Researcher: The target is RNA polymerase subunit sigma-70 from Bacteroidota: MKNETQQKFGNLIKENQLLILKVSRIYTSTPQDCQDLFQEIVIQIWRAFPSFKGNSKITSWMYKIAIYTALMRVRKEKSALRFQDINDISENIIQVSYEPSDDENLEKLYTAISKLNLVEKAIVMLYLDGKSYDEMEEIIGINAGNLRVKMSRIKDKLKQLV

The starting minibinder is: SSFLEKYLKIQKLFYFKLFFMTFLIKNPEKRKELKKDDKEQDKFVKKFIKKFSKYNGLKLTDKEIEEEVKEFKKLVKRLQ

Predicted structure:
Amino acid sequence: MKNETQQKFGNLIKENQLLILKVSRIYTSTPQDCQDLFQEIVIQIWRAFPSFKGNSKITSWMYKIAIYTALMRVRKEKSALRFQDINDISENIIQVSYEPSDDENLEKLYTAISKLNLVEKAIVMLYLDGKSYDEMEEIIGINAGNLRVKMSRIKDKLKQLV
Amino acid sequence: SSFLEKYLKIQKLFYFKLFFMTFLIKNPEKRKELKKDDKEQDKFVKKFIKKFSKYNGLKLTDKEIEEEVKEFKKLVKRLQ
Repeated sequence: MKNETQQKFGNLIKENQLLILKVSRIYTSTPQDCQDLFQEIVIQIWRAFPSFKGNSKITSWMYKIAIYTALMRVRKEKSALRFQDINDISENIIQVSYEPSDDENLEKLYTAISKLNLVEKAIVMLYLDGKSYDEMEEIIGINAGNLRVKMSRIKDKLKQLV
Repeated sequence: SSFLEKYLKIQKLFYFKLFFMTFLIKNPEKRKELKKDDKEQDKFVKKFIKKFSKYNGLKLTDKEIEEEVKEFKKLVKRLQ
């Protein structure tokens, strides 16, 4: 019934809100945009919820919807910006609150991460979340071998930080 | 607001984890050492998280710290 589905959905969101927030944060630049994207992802998961068959882990399924939703929003915003002044499309990046006690290496890390493209951001996020490359392929749609190469290149970039 | 607090916490924890991964990549001898001794791994990871939380003004409960320790230990195992 509708009430049982709503309660089950509410529990799913409560248990996984950090997943949704991580995706929302990585693809937005302000707390307001992050909150808007979070709400949009919740809506898309709700719409897809009756269709979940259990063929994959629920969190992999949720990541797929969340990342797809975020990428569609980014593409839509780029289209709107064609009719307005755009200064820097390549900087669709995470804004980081910089702490005063940071050293030079920490700043270099933030800078390197800020330059990751949309796919690289997803790879890093899923890698840190413990997803296997096979799970990442299911979520992102890129061959696991290619994901492994991309992640290796990201690690090399991080290793070169002084 | 509650959302702003969650936003800042998630952002800081993501960067703590990424900074920890970078440390492990740059220090392969320490990585090997931690993989051999689970108790030392727990102790090291917990100390790392507490230190960074303090310096960055992030207040974590003891339960939250234990949850993050489990997540950071996955990185030690994964980076071989």

Modeller: All structures, and the effects of all changes, are computed predictions rather than measurements.

Researcher: Is the Y15L, F16L variant predicted to strengthen or weaken binding?

Modeller: Predicted to strengthen it, so this becomes the reference. In the binder's first helix, Y15 lies against target I94, Y110 and I113, while the smaller leucine keeps only Y110. Position 16 makes no steady contact either way. Binder L75 gains target Y127, but the contacts don't clearly explain the improvement.

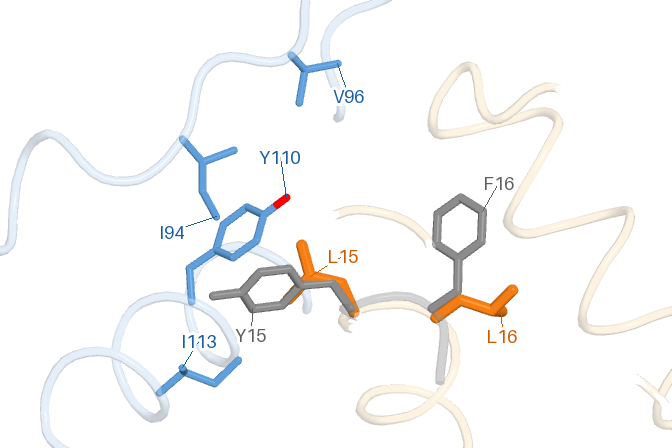
Y15L and F16L, with old side chains gray, new ones orange, and target I94, V96, Y110 and I113 blue. These views use one predicted model apiece and draw its polar contacts as dashes; the text counts only contacts that most of the models share.

Researcher: Do F3L and F19M make the binder stick better?

Modeller: No, predicted binding is far worse. Both sit in the first helix. Leucine 3 keeps target L21 and Q35 but loses C34, while methionine 19 retains target L109. The ring at 3 may fill its site better, though either change could be responsible.

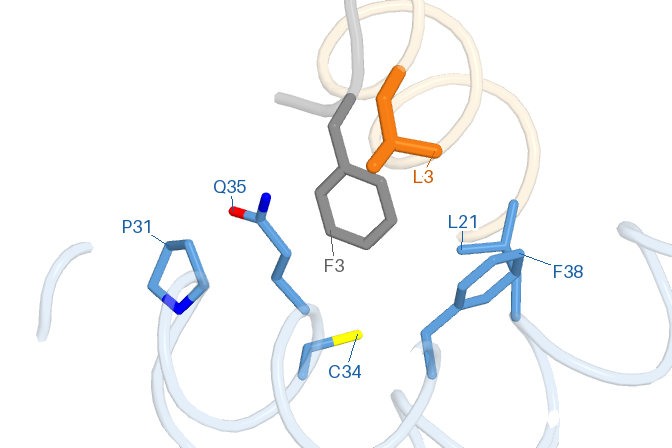
F3L beside target L21, C34 and Q35.

Researcher: With K6I, K12D and K17Y, does the binder become less sticky?

Modeller: Yes, far less sticky in the prediction. The first helix loses hydrogen bonds from K6 to target Q17 and from K17 to the backbone of target L128. Position 12 loses a faint contact with target V96. The missing bonds or the reduced positive charge could account for it.

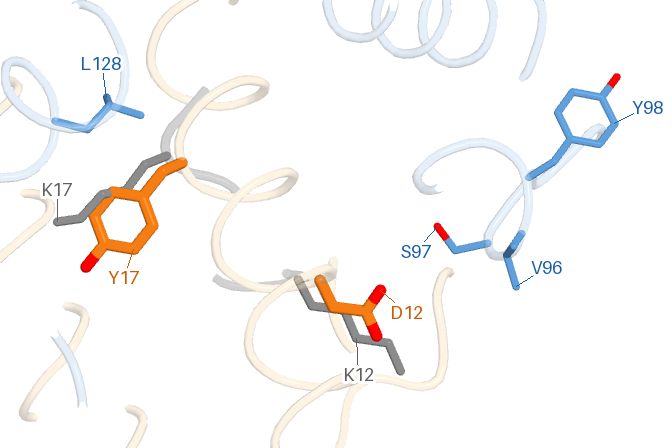
K17Y and K12D with target V96 and L128.

Researcher: Should F3L, Y7Q and L79F strengthen or weaken binding?

Modeller: They are predicted to weaken it greatly. Binder L3 again misses target C34. Binder Y7 hydrogen-bonds to target R25 and covers T30, P31 and C34, whereas glutamine keeps only C34. Position 79, in the binder's terminal loop, shifts from target Y127 to K155. F3L is again a suspect, but isn't isolated.

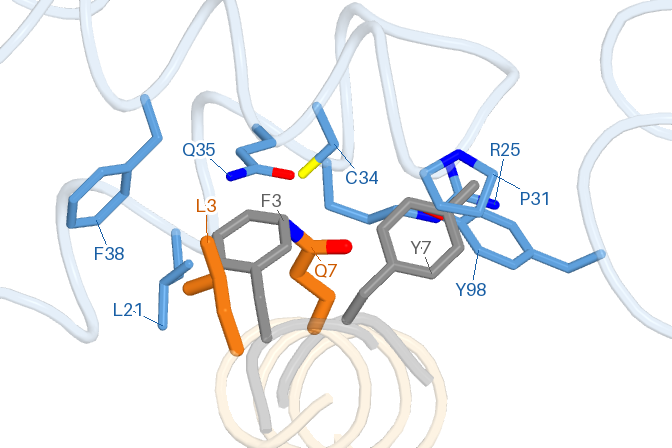
Y7Q and F3L near target L21, R25 and C34.

Researcher: Do F14N and L18W improve the binder's hold?

Modeller: No, the modelled hold is much weaker. Midway along the first helix, F14 nestles among target I26, I113, V124 and L128. Small, polar asparagine abandons that hydrophobic patch. Tryptophan 18 reaches more of the target than leucine does, yet those contacts don't rescue the pair.

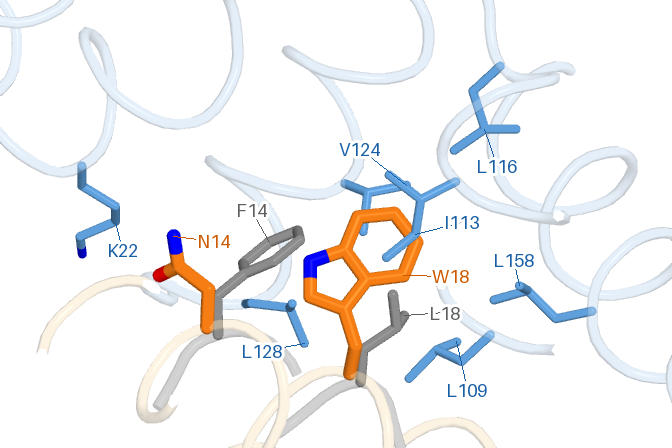
L18W and F14N among target L109, I113, V124 and L128.

Researcher: Is the binder less sticky with Y7E and I10V?

Modeller: No, it is predicted to be about equally sticky, and the reference stays. Glutamate 7 gives up target T30 and P31 but forms a salt bridge with R25, which may compensate. The shorter valine 10 loses target R25 while keeping L21 and K22.

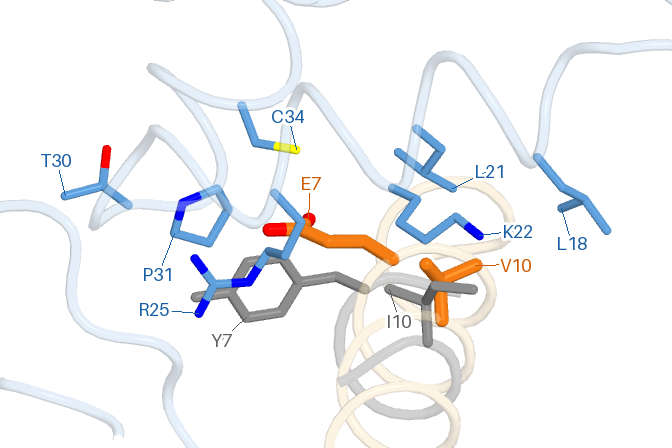
Y7E and I10V with target L21, K22, R25 and C34.

Researcher: Are Y7W and L15Y expected to strengthen or weaken binding?

Modeller: Expected to weaken it. Tryptophan 7 covers the same target residues as tyrosine but lacks its hydrogen bond to target R25. Restoring tyrosine 15 regains target I113, while binder L75 loses target Y127. Leucine may suit 15 better, although Y7W clouds the comparison.

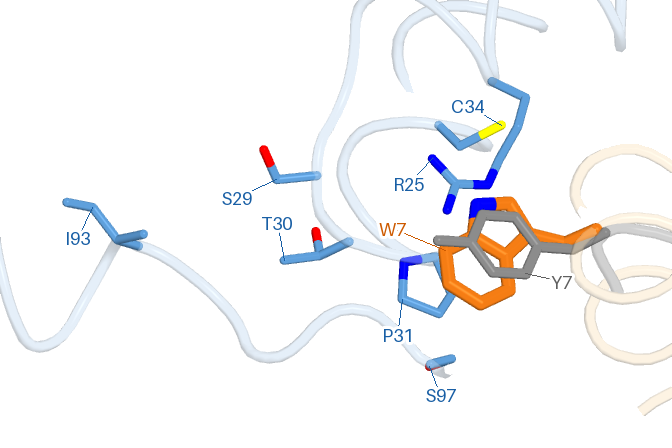
Y7W beside target R25, T30, P31 and C34.

Researcher: Does combining Y7D, Q11E and F14I help the binder stick?

Modeller: No, computed binding is far worse. Both new acids form salt bridges with target R25, but isoleucine 14 leaves the hydrophobic patch and meets only target K22. This suggests that shape and reach matter at 14, beyond being nonpolar.

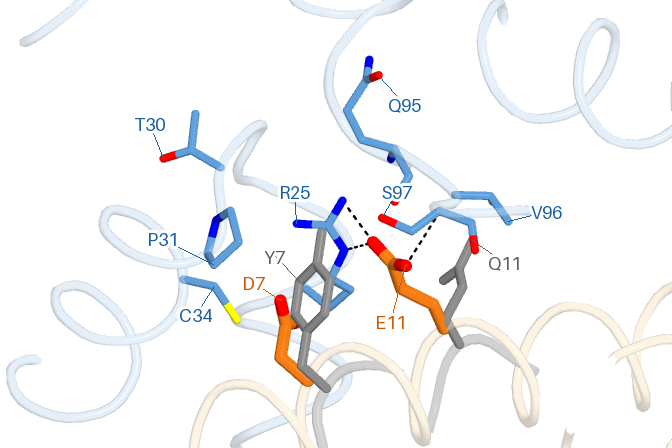
Y7D and Q11E around target R25 and C34.

Researcher: Do Y7F, F14S and N56F loosen the binder's grip?

Modeller: Yes, the predicted grip is much looser. Phenylalanine 7 preserves the ring contacts but has no hydroxyl to bond with target R25. Serine 14 merely grazes target L128, and phenylalanine 56, in the third helix, settles against target L106. Losing the large side chain at 14 seems the likeliest cause.

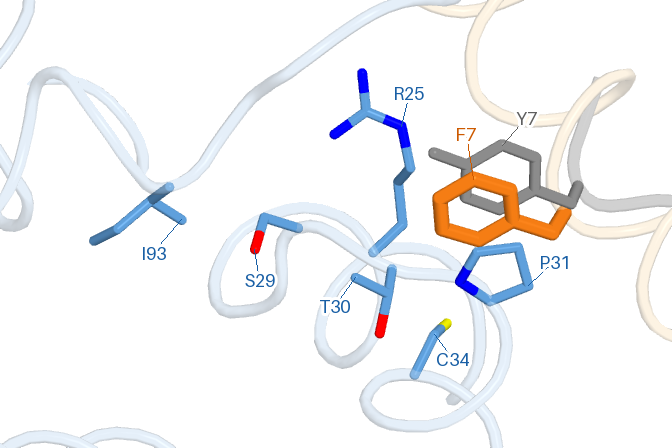
Y7F near target R25, T30, P31 and C34.

Researcher: Would L18V with T22V strengthen or weaken binding?

Modeller: Neither; predicted binding stays about the same, so neither change is kept. Further along the first helix, valine 18 holds target L109 and I113 but loses L128. Valine 22, a nonpolar counterpart of threonine, keeps target L158 and adds V162. Gains and losses may balance.

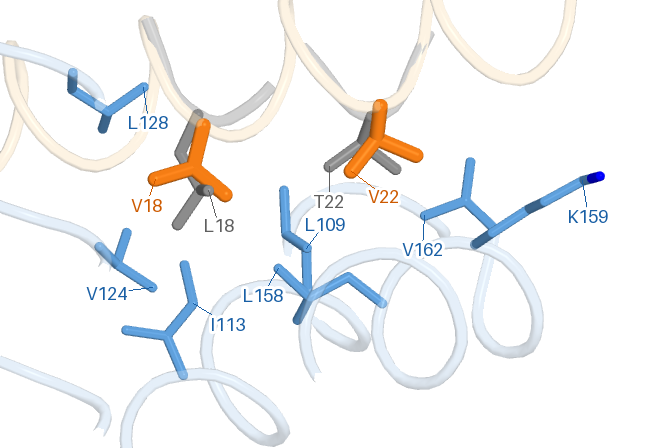
L18V and T22V with target L109, I113, L128, L158 and V162.

Researcher: Do R78E and L79I make it stick better?

Modeller: No, they worsen predicted binding. In the binder's fourth helix, R78 donates hydrogen bonds to the backbone of target Y127 and K131, which a glutamate side chain cannot do. Both new residues only brush target Y127, so either could contribute.

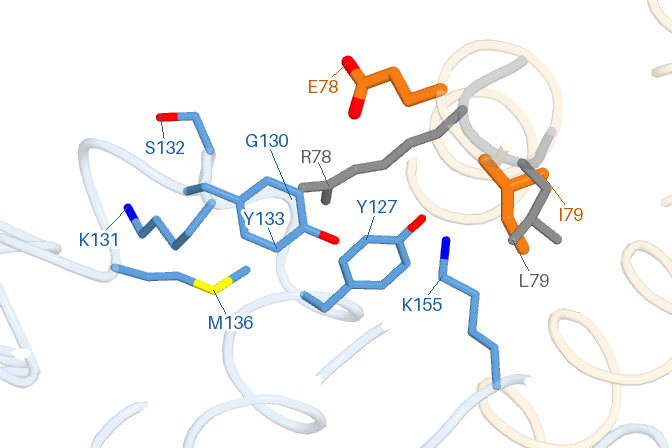
R78E and L79I beside target Y127 and K131.

Researcher: With I10E, Q11F and K26W, does stickiness fall?

Modeller: Yes, it is predicted to fall sharply. Glutamate 10 puts a charge against target L18 and L21, probably an unfavorable setting. Phenylalanine 11 keeps target R25. Late in the first helix, tryptophan 26 trades lysine's hydrogen bonds to the backbone of target K159 and L161 for a bond to L158 and contact with N105 and V162.

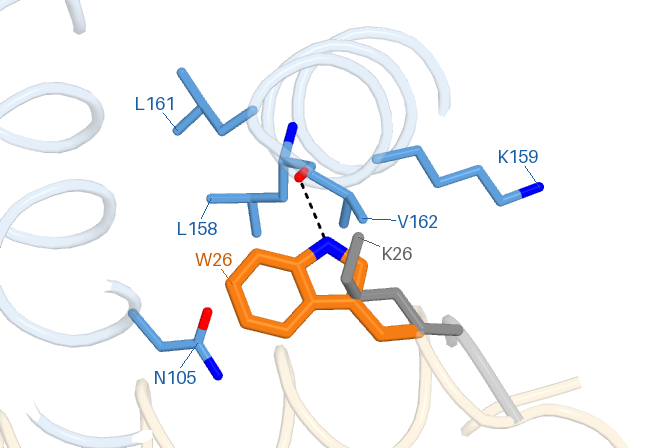
K26W among target N105, L158, K159, L161 and V162.

Researcher: Is the F3H, K6W variant predicted to bind more strongly or more weakly?

Modeller: It is predicted to bind more weakly. Histidine 3 loses target L21 and C34 and only skims Q35, so a more polar ring seems a poor substitute. Tryptophan 6 rests on target L21 but gives up the hydrogen bond to Q17.

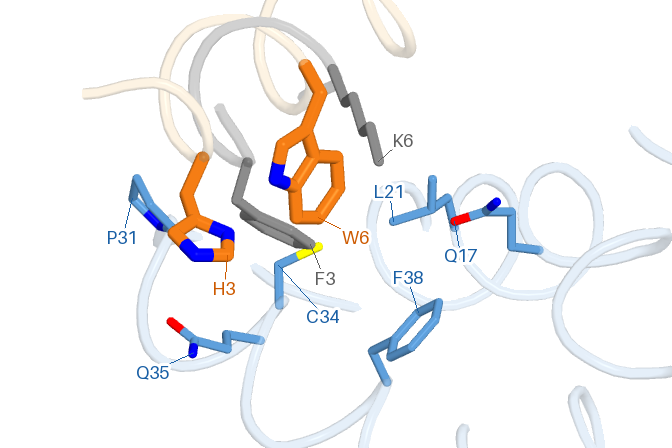
F3H and K6W with target Q17, L21, C34 and Q35.

Researcher: Do L18Q and Y55M improve binding?

Modeller: No, modelled binding is far worse. Glutamine 18 loses target L109 and L128 and sets a polar amide against I113 and V124, which is probably costly. In the third helix, position 55 just swaps a glancing contact with target E99 for another with Y98.

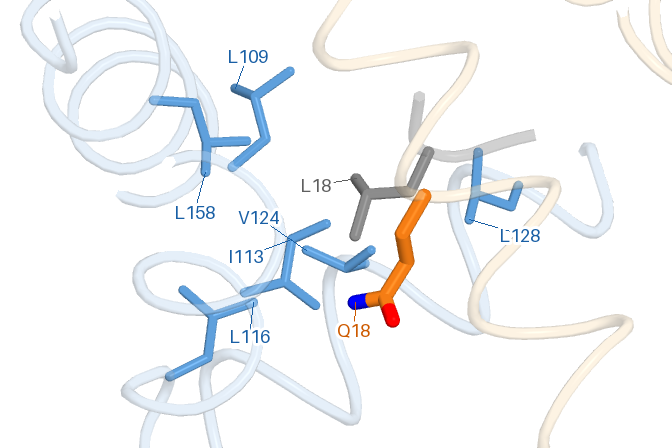
L18Q among target L109, I113, V124 and L128.

Researcher: Does the binder become less sticky with T22F and K26W?

Modeller: Yes, much less sticky by prediction. Phenylalanine 22 keeps target L158 and adds L109, while tryptophan 26 again loses lysine's backbone bonds. Both K26W variants fare badly, which casts suspicion on it, though bulk at 22 could also hurt.

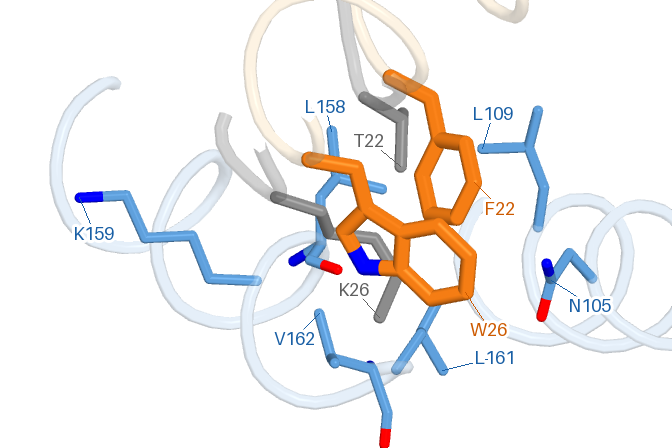
K26W and T22F near target L109, L158, K159 and L161.

Researcher: Do I25L, Y55K and R78Q strengthen or weaken binding?

Modeller: They are predicted to strengthen it, making this the reference. Lysine 55 forms a salt bridge with target D103, where tyrosine hardly engaged the target. Leucine 25 keeps target K155 and K159, and glutamine 78, still a hydrogen-bond donor, keeps the backbone bonds to target Y127 and K131. Binder L15 also gains target Y98 and L106. The salt bridge is a plausible contributor, but the changes aren't separated.

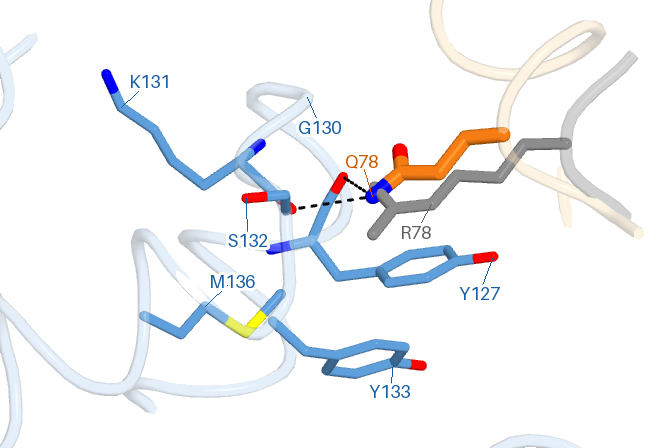
R78Q beside target Y127 and K131.

Researcher: Which design is best overall?

Modeller: The one carrying Y15L, F16L, I25L, Y55K and R78Q. Its interface is confidently modelled, and its predicted binding is far better than the starting design's: SSFLEKYLKIQKLFLLKLFFMTFLLKNPEKRKELKKDDKEQDKFVKKFIKKFSKKNGLKLTDKEIEEEVKEFKKLVKQLQ

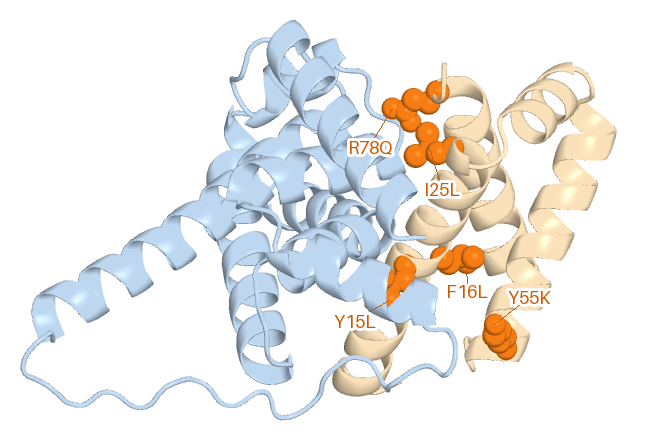
The final complex, with the target pale blue, the binder pale orange and side chains that differ from the start as orange spheres.

Researcher: What does this target want from a binder?

Modeller: The predictions favor a long first helix with a hydrophobic face, though changes come in groups, so each preference is an inference. At its center, they favor phenylalanine at 14 and a nonpolar residue at 18, against the target patch around I113 and L128. Phenylalanine at 3 suits target L21 and C34, and modest aliphatic side chains suit binder positions 10, 15 and 25. Position 7 appears to accept tyrosine, or glutamate paired with target R25, and position 22 threonine or valine.

Around that face, they favor hydrogen-bond donors for the target's backbone, namely lysine at 17 and 26 and glutamine or arginine at 78, along with lysine at 55 opposite target D103. They disfavor shrinking 3 or 14, polar residues at 10 or 18, tryptophan at 26 and an acid at 78. Added salt bridges or bulk elsewhere do not appear to make up for leaving the central hydrophobic patch unfilled.